Side-chain substitutions in a minibinder against a YceI family protein

The target was a bacterial YceI family protein, or possibly one domain of it.

Target sequence: MTMNTPMGPQTGDLKLTSNGDTLEGTMVGPQGEVALEDGKIDGDNLTWKVTAAQMNMVIEFKATVDGDKMTGEAELGSFGKATLEATRA

The site consisted mostly of strands, bordered by loops and a short helical segment. The 89-residue binder met it with one strand and three helices.

Starting binder sequence: SNAAAFIKNGGEATIKMSMRMKSPYDAEELEAAGQRLLRAVWNVIFSDEEIKGMSKEEQERKTKQYPKELPDAHREFEEVKARLAAENQ

This is the structural model for those sequences.
């Protein structure tokens, strides 16, 4: 339904797997998906990066997991910071 | 760990992102400009996948569009933020 579709935030999906302390997976949007890079798992904390090749820009993500929820932020290079929230499906 | 539990059984999640607002002002105009900025970032992140399969002409158009849209949206966001700060003195 539409109850979790705010008219402002960008939304997508995460598909995550782990290999020891290495976080792997993809971010999925309407136009496609990108692989996570440099993913790490440290207790409740996750970090990863994605590269936007068209702009030669690396976006760095840091997040903390609490139950079925994840919250964090993304560094968008020189364009600022974004907050992120994720809810496990 | 909480991270391991979040990832277990496929690790799928819905992610939601918004620009980080440092302004003390809760203004719809600033929120709208932030949404446009993050949408421009989102489009750049997924552009490689979106471009696959396009004609050479469409790839050229998108490649020119993406580098322009992001800086333009960033400039607008900063201009709105500065104007609102001035208006609230």
């Amino acid at each position: 339904m539409t109850m979790n579709t705010p008219m402002g935030p960008q939304t997508g999906d995460l598909k995550l797997t782990s290999n020891g302390d290495t976080l792997e997976g993809t971010m999925v949007g309407p136009q496609g998906e990108v692989a996570l890079e440099d993913g790490k798992i440290d207790g409740d904390n996750l970090t990863w990066k994605v590269t936007a090749a068209q702009m030669n820009m690396v976006i760095e993500f840091k997040a903390t997991v609490d139950g079925d929820k994840m919250t964090g932020e993304a560094e968008l290079g020189s364009f600022g910071k974004a907050t992120l929230e994720a809810t496990r499906a | 760990s909480n991270a391991a539990a979040f990832i277990k059984n496929g690790g799928e999640a819905t992610i939601k992102m918004s620009m980080r607002m440092k302004s003390p002002y809760d203004a719809e105009e600033l929120e709208a400009a932030g949404q446009r900025l993050l949408r421009a970032v989102w489009n750049v992140i997924f552009s490689d996948e979106e471009i696959k399969g396009m004609s050479k002409e469409e790839q050229e158009r998108k490649t020119k569009q993406y580098p322009k849209e992001l800086p333009d949206a960033h400039r607008e966001f900063e201009e709105v933020k500065a104007r609102l700060a001035a208006e609230n003195q």

All structures and binding outcomes described here came from computation, not measurement. Each design made one substitution in the incumbent, the best sequence up to that point, and the substitution was carried forward only if that design took its place.

1. The first design changed M to Q at position 19, where the binder's strand rested on target L76 and G80. With this substitution, the binder was predicted to grip the target worse. Glutamine only grazed target Q10, F61, A82 and T83, and binder R20 lost its bonds to target E73 and K81. A polar amide probably suited this nonpolar spot poorly.

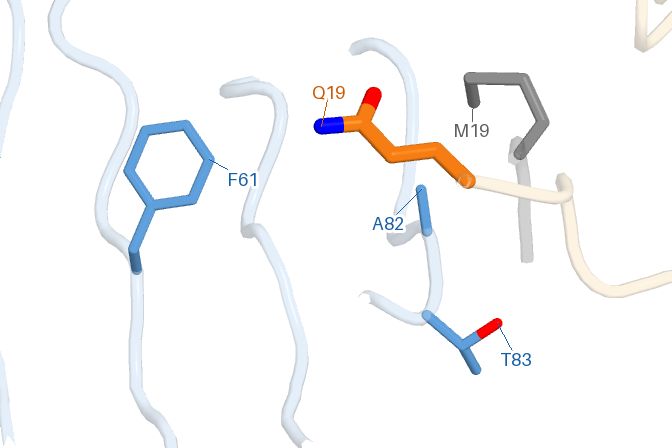
M to Q at position 19, old binder overlaid on the new pose, with the old side chain gray, the new orange, and target F61, A82 and T83 blue. Here and below, any dashes link polar atoms that lie close in one sampled model; the text counts only contacts that most of the models share.

2. K to G at position 8 removed a loop lysine whose backbone hydrogen-bonded to target R88. The sequence containing glycine was predicted to bind far more tightly and became the incumbent. Glycine scarcely reached R88, but binder S1 and A3 gained hydrogen bonds to target G43. Added backbone freedom, or less positive charge near R88, may have helped. In subsequent comparisons, the binder's strand lay two residues out of its starting register.

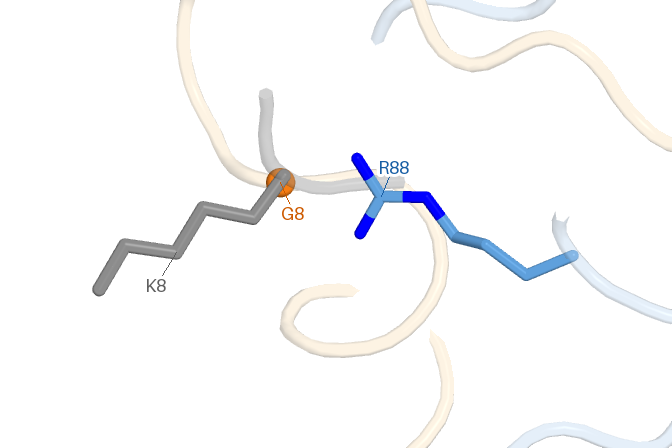
K to G at position 8, with target R88.

3. H to R at position 74 replaced a third-helix histidine lying against target F79. Recognition was expected to deteriorate should this substitution be made. Arginine kept that contact and hydrogen-bonded to the backbone of target S78, while binder L38 left target A82. These contacts did not clearly explain the decline.

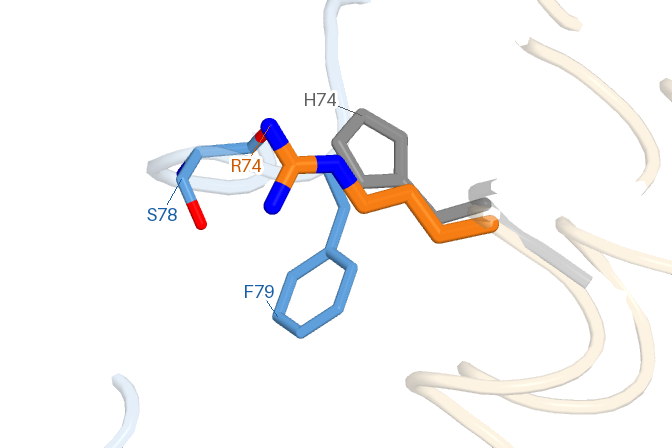
H to R at position 74, with target S78 and F79.

4. T to F at position 14 altered a strand residue touching target D13 and A89. The computed effect on binding was negligible. Phenylalanine leaned on target K15 and retained the backbone hydrogen bond to A89, which probably mattered more than the side chain.

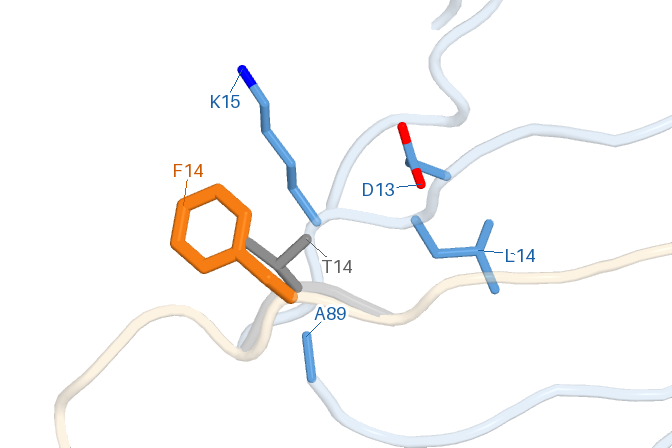
T to F at position 14, with target D13, L14, K15 and A89.

5. S to D at position 18 changed a strand serine that touched target P9 and paired with the backbone of E85. When it came to predicted binding, this design stayed about level with the incumbent. Aspartate preserved both interactions, suggesting that neither required serine.

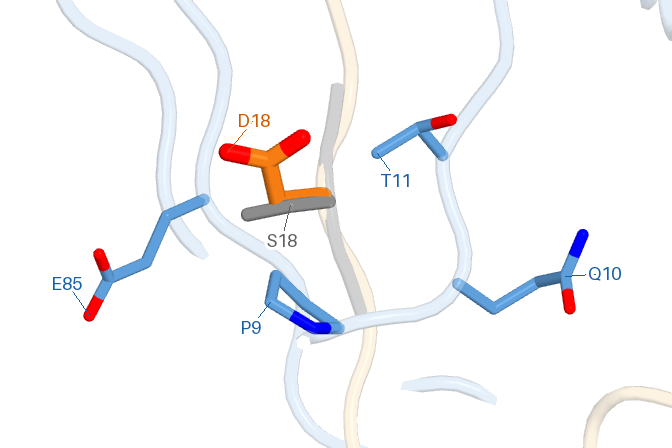
S to D at position 18, with target P9, Q10, T11 and E85.

6. R to M at position 39 replaced a second-helix arginine that only brushed target P6 and Q10. Predicted affinity was essentially unaltered. Methionine settled against target M7, a contact apparently too peripheral to matter.

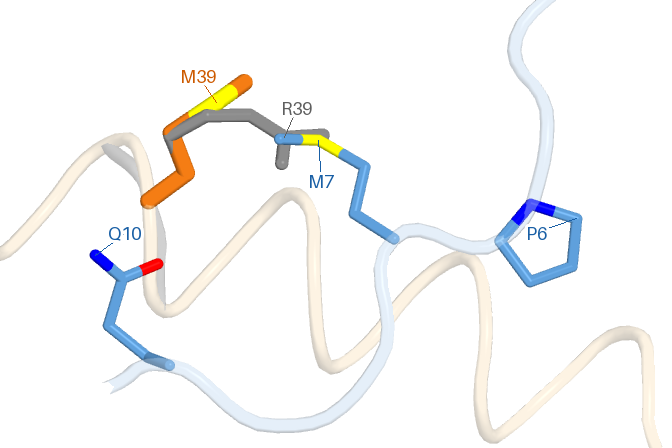
R to M at position 39, with target P6, M7 and Q10.

7. P to I at position 67 exchanged a third-helix proline resting on target M55. With isoleucine, the binder gripped the target better in the prediction, and this design became the incumbent. The contact with M55 persisted and no new partner appeared. Isoleucine may have fitted the methionine more closely, or removing proline may have steadied the helix.

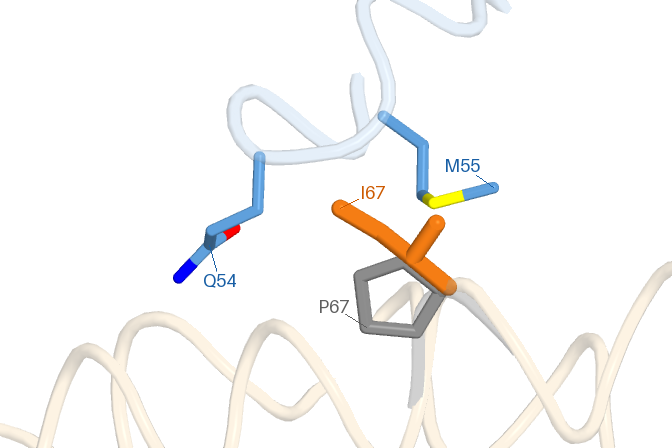
P to I at position 67, with target Q54 and M55.

8. M to Q at position 21 changed the strand methionine that now lay against target L76 and G80. The sequence containing glutamine was predicted to bind far more loosely. Glutamine hydrogen-bonded to the backbone of target F79 and K81, which apparently could not repay the lost nonpolar packing. The first design had placed the same chemistry at the same patch.

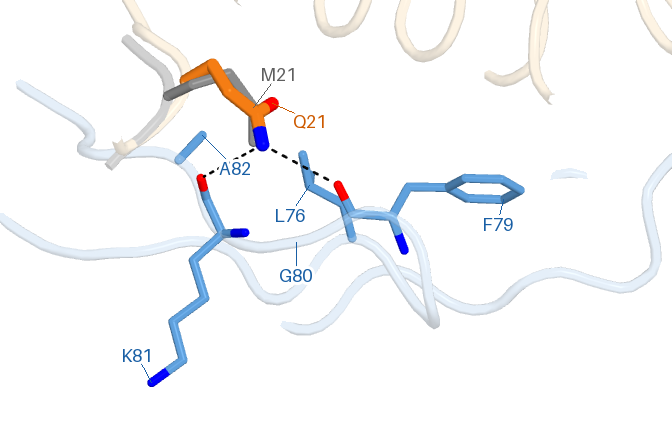
M to Q at position 21, with target L76, F79, G80 and K81.

9. K to P at position 22 replaced a loop lysine that formed a salt bridge with target E73, paired with the backbone of K81, and touched A82 and T83. Were this substitution made, recognition was expected to deteriorate sharply. Proline held no lasting contact with the target. It has neither a charge nor a backbone amide hydrogen, so it probably released this end of the strand.

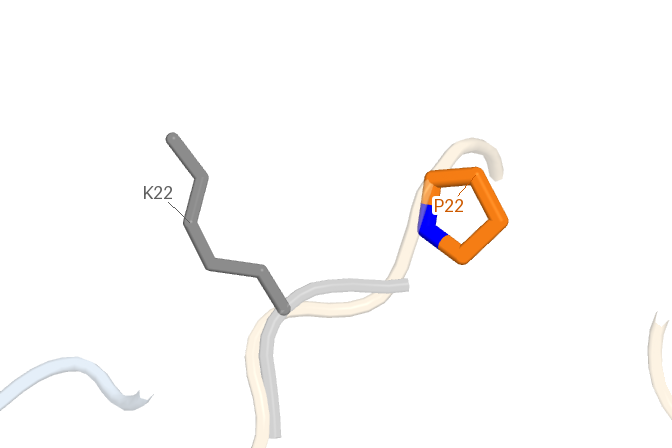
K to P at position 22, old binder overlaid on the new pose, with no target residue near enough to draw.

10. E to S at position 50 shortened a second-helix residue lying against target Q31. The substitution was computed to have little effect on binding. Serine still reached Q31, so the glutamate's length and charge seemed dispensable.

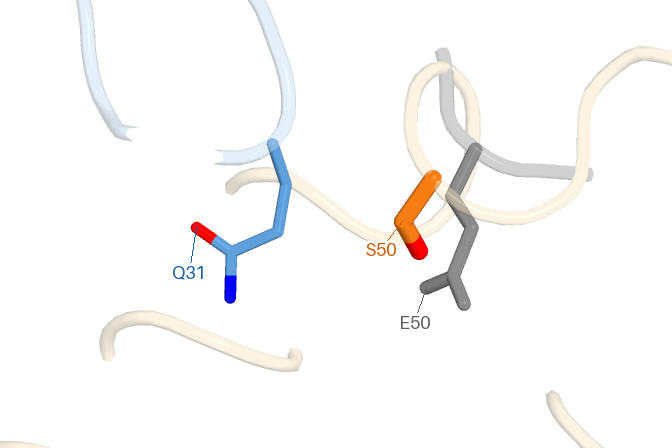
E to S at position 50, with target Q31.

11. S to L at position 47 enlarged a second-helix residue that hardly reached target Q54. Here, predicted binding got better, and the design became the incumbent. Leucine lay against Q54, while binder V44 gained contact with target A52, and binder E49 with target Q31. The larger, helix-favoring side chain plausibly seated this stretch more snugly.

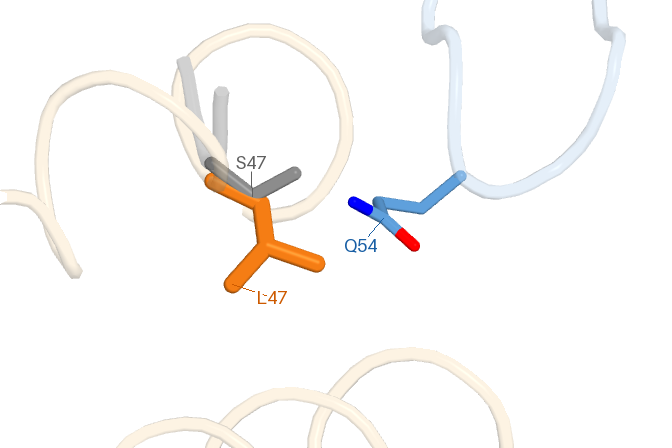
S to L at position 47, with target Q54.

12. L to K at position 70 replaced a third-helix leucine nestled against target M57 and F79. Predicted affinity was severely compromised. Lysine touched both, as well as target M55, but binder V41, V44 and I45 lost contact with target L76, A52 and V50, respectively. Placing a charge among these nonpolar groups was probably costly.

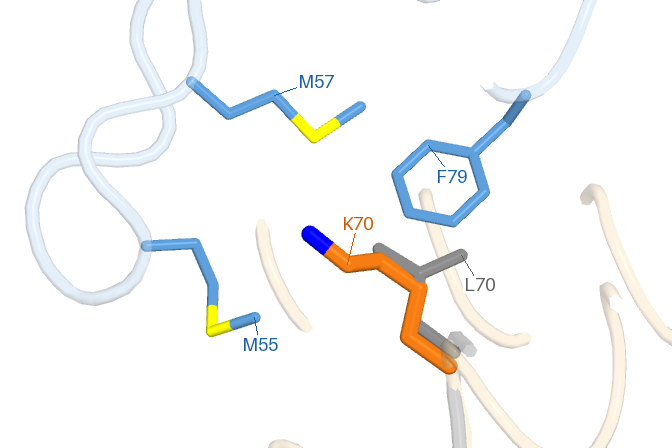
L to K at position 70, with target M55, M57 and F79.

13. V to I at position 41 added a carbon to a second-helix residue touching target L76. With isoleucine, the modelled grip was about the same. The side chain also reached target M57 and F79, but binder L70 lost M57, so one contact may simply have displaced another.

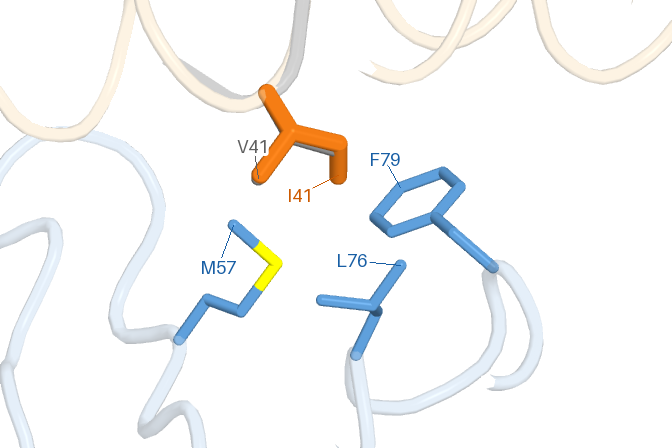
V to I at position 41, with target M57, L76 and F79.

14. W to Q at position 42 removed a second-helix tryptophan lying on target Q10 and M27. The sequence containing glutamine was predicted to bind about as tightly. Glutamine merely skimmed target Q10, T11 and P30, while binder I45 gained target V34. Despite its size, the ring apparently contributed little that could not be replaced.

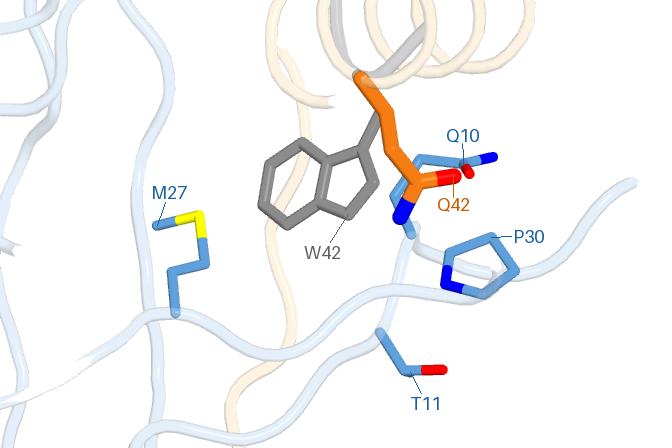
W to Q at position 42, with target Q10, T11, M27 and P30.

15. F to L at position 46 changed a second-helix residue spanning target M27, V28, G29, G32 and V34. Recognition was expected to continue much as before under this substitution. Leucine met target G29, Q31, E33 and V34, suggesting that a smaller nonpolar group could serve this surface.

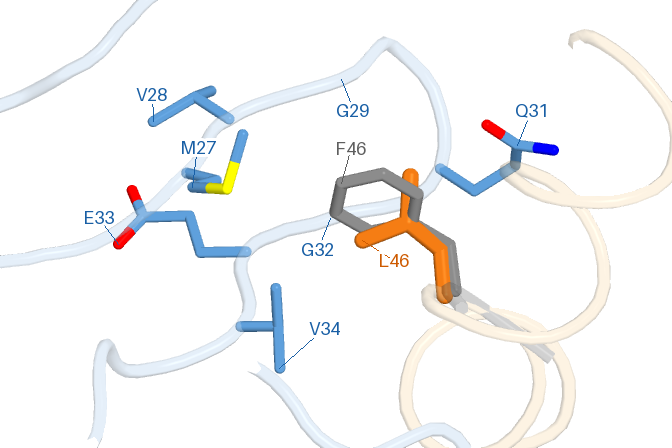
F to L at position 46, with target M27, G29, Q31, E33 and V34.

16. N to R at position 2 replaced a first-helix asparagine hydrogen-bonded to target D44. The substitution had no appreciable effect on computed binding. Arginine formed a salt bridge with D44, perhaps an even trade of one polar interaction for another.

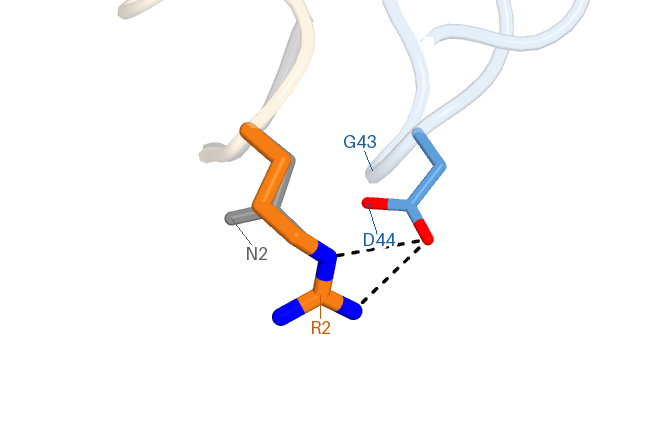
N to R at position 2, with target G43 and D44.

17. R to K at position 20 altered a strand arginine that touched target P9 and paired with the backbone of T83. As for predicted binding, it stayed roughly where it was. Lysine gave up P9 but kept the pairing with T83, probably the more important interaction.

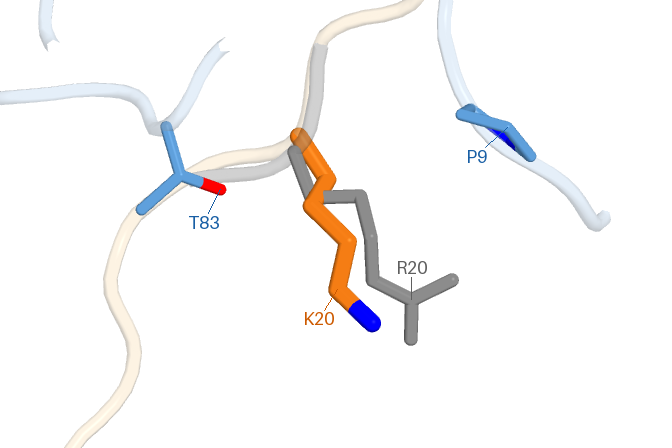
R to K at position 20, with target P9 and T83.

18. R to P at position 20 replaced the same arginine, still touching target P9 and paired with T83 in the incumbent. Predicted affinity was compromised. Proline only grazed target K81, A82 and T83, the backbone hydrogen bond disappeared, and the binder shifted on the target. Unlike lysine, proline cannot donate such a bond, which likely accounted for the difference.

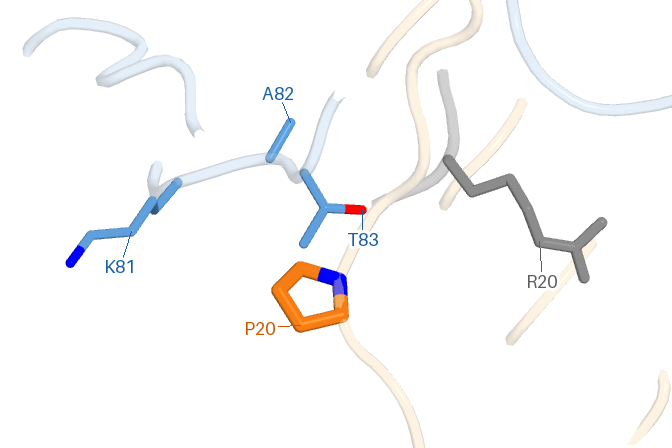
R to P at position 20, old binder overlaid on the new pose, with target K81, A82 and T83.

19. A to G at position 13 trimmed a strand alanine paired with the backbone of target L16. With glycine, the binder was predicted to grip about equally well. Glycine lost that pairing and just brushed target R88. Contacts along the first helix also rearranged, with binder I7 gaining target L46 and R88, which may have compensated.

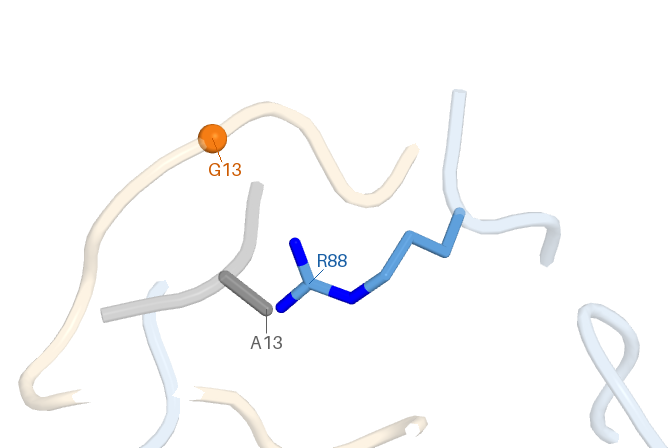
A to G at position 13, with target R88.

The best sequence overall was design 11, which carried K to G at position 8, S to L at position 47 and P to I at position 67. It was predicted to bind far better than the starting binder, and its interface was modelled with confidence.

Final binder sequence: SNAAAFIGNGGEATIKMSMRMKSPYDAEELEAAGQRLLRAVWNVIFLDEEIKGMSKEEQERKTKQYIKELPDAHREFEEVKARLAAENQ

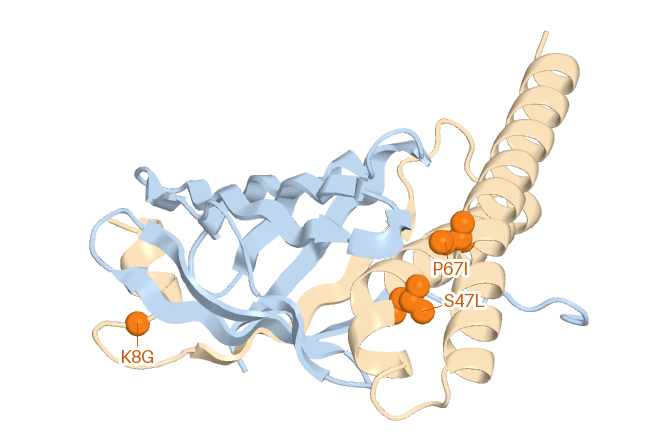
The final complex, with the target pale blue, the binder pale orange, and side chains that differ from the start as orange spheres.

The predictions favored a binder strand, running from position 13 into the loop at 22, that paired through its backbone with target strands on both sides. The side chains tried at binder positions 14 and 18, and lysine at 20, were tolerated, whereas proline at 20 or 22 was disfavored. Glycine was much preferred to lysine in the preceding loop at position 8.

Around that strand, the predictions favored nonpolar side chains: binder M21 against target L76, binder L70 against target M57 and F79, binder I67 against target M55, and binder L47 against target Q54. Binder positions 41, 42 and 46 accepted changes in size. The substitutions to avoid put a polar or charged group beside target L76 and F79, as with glutamine at binder position 21, lysine at 70 or arginine at 74, even where a new hydrogen bond formed.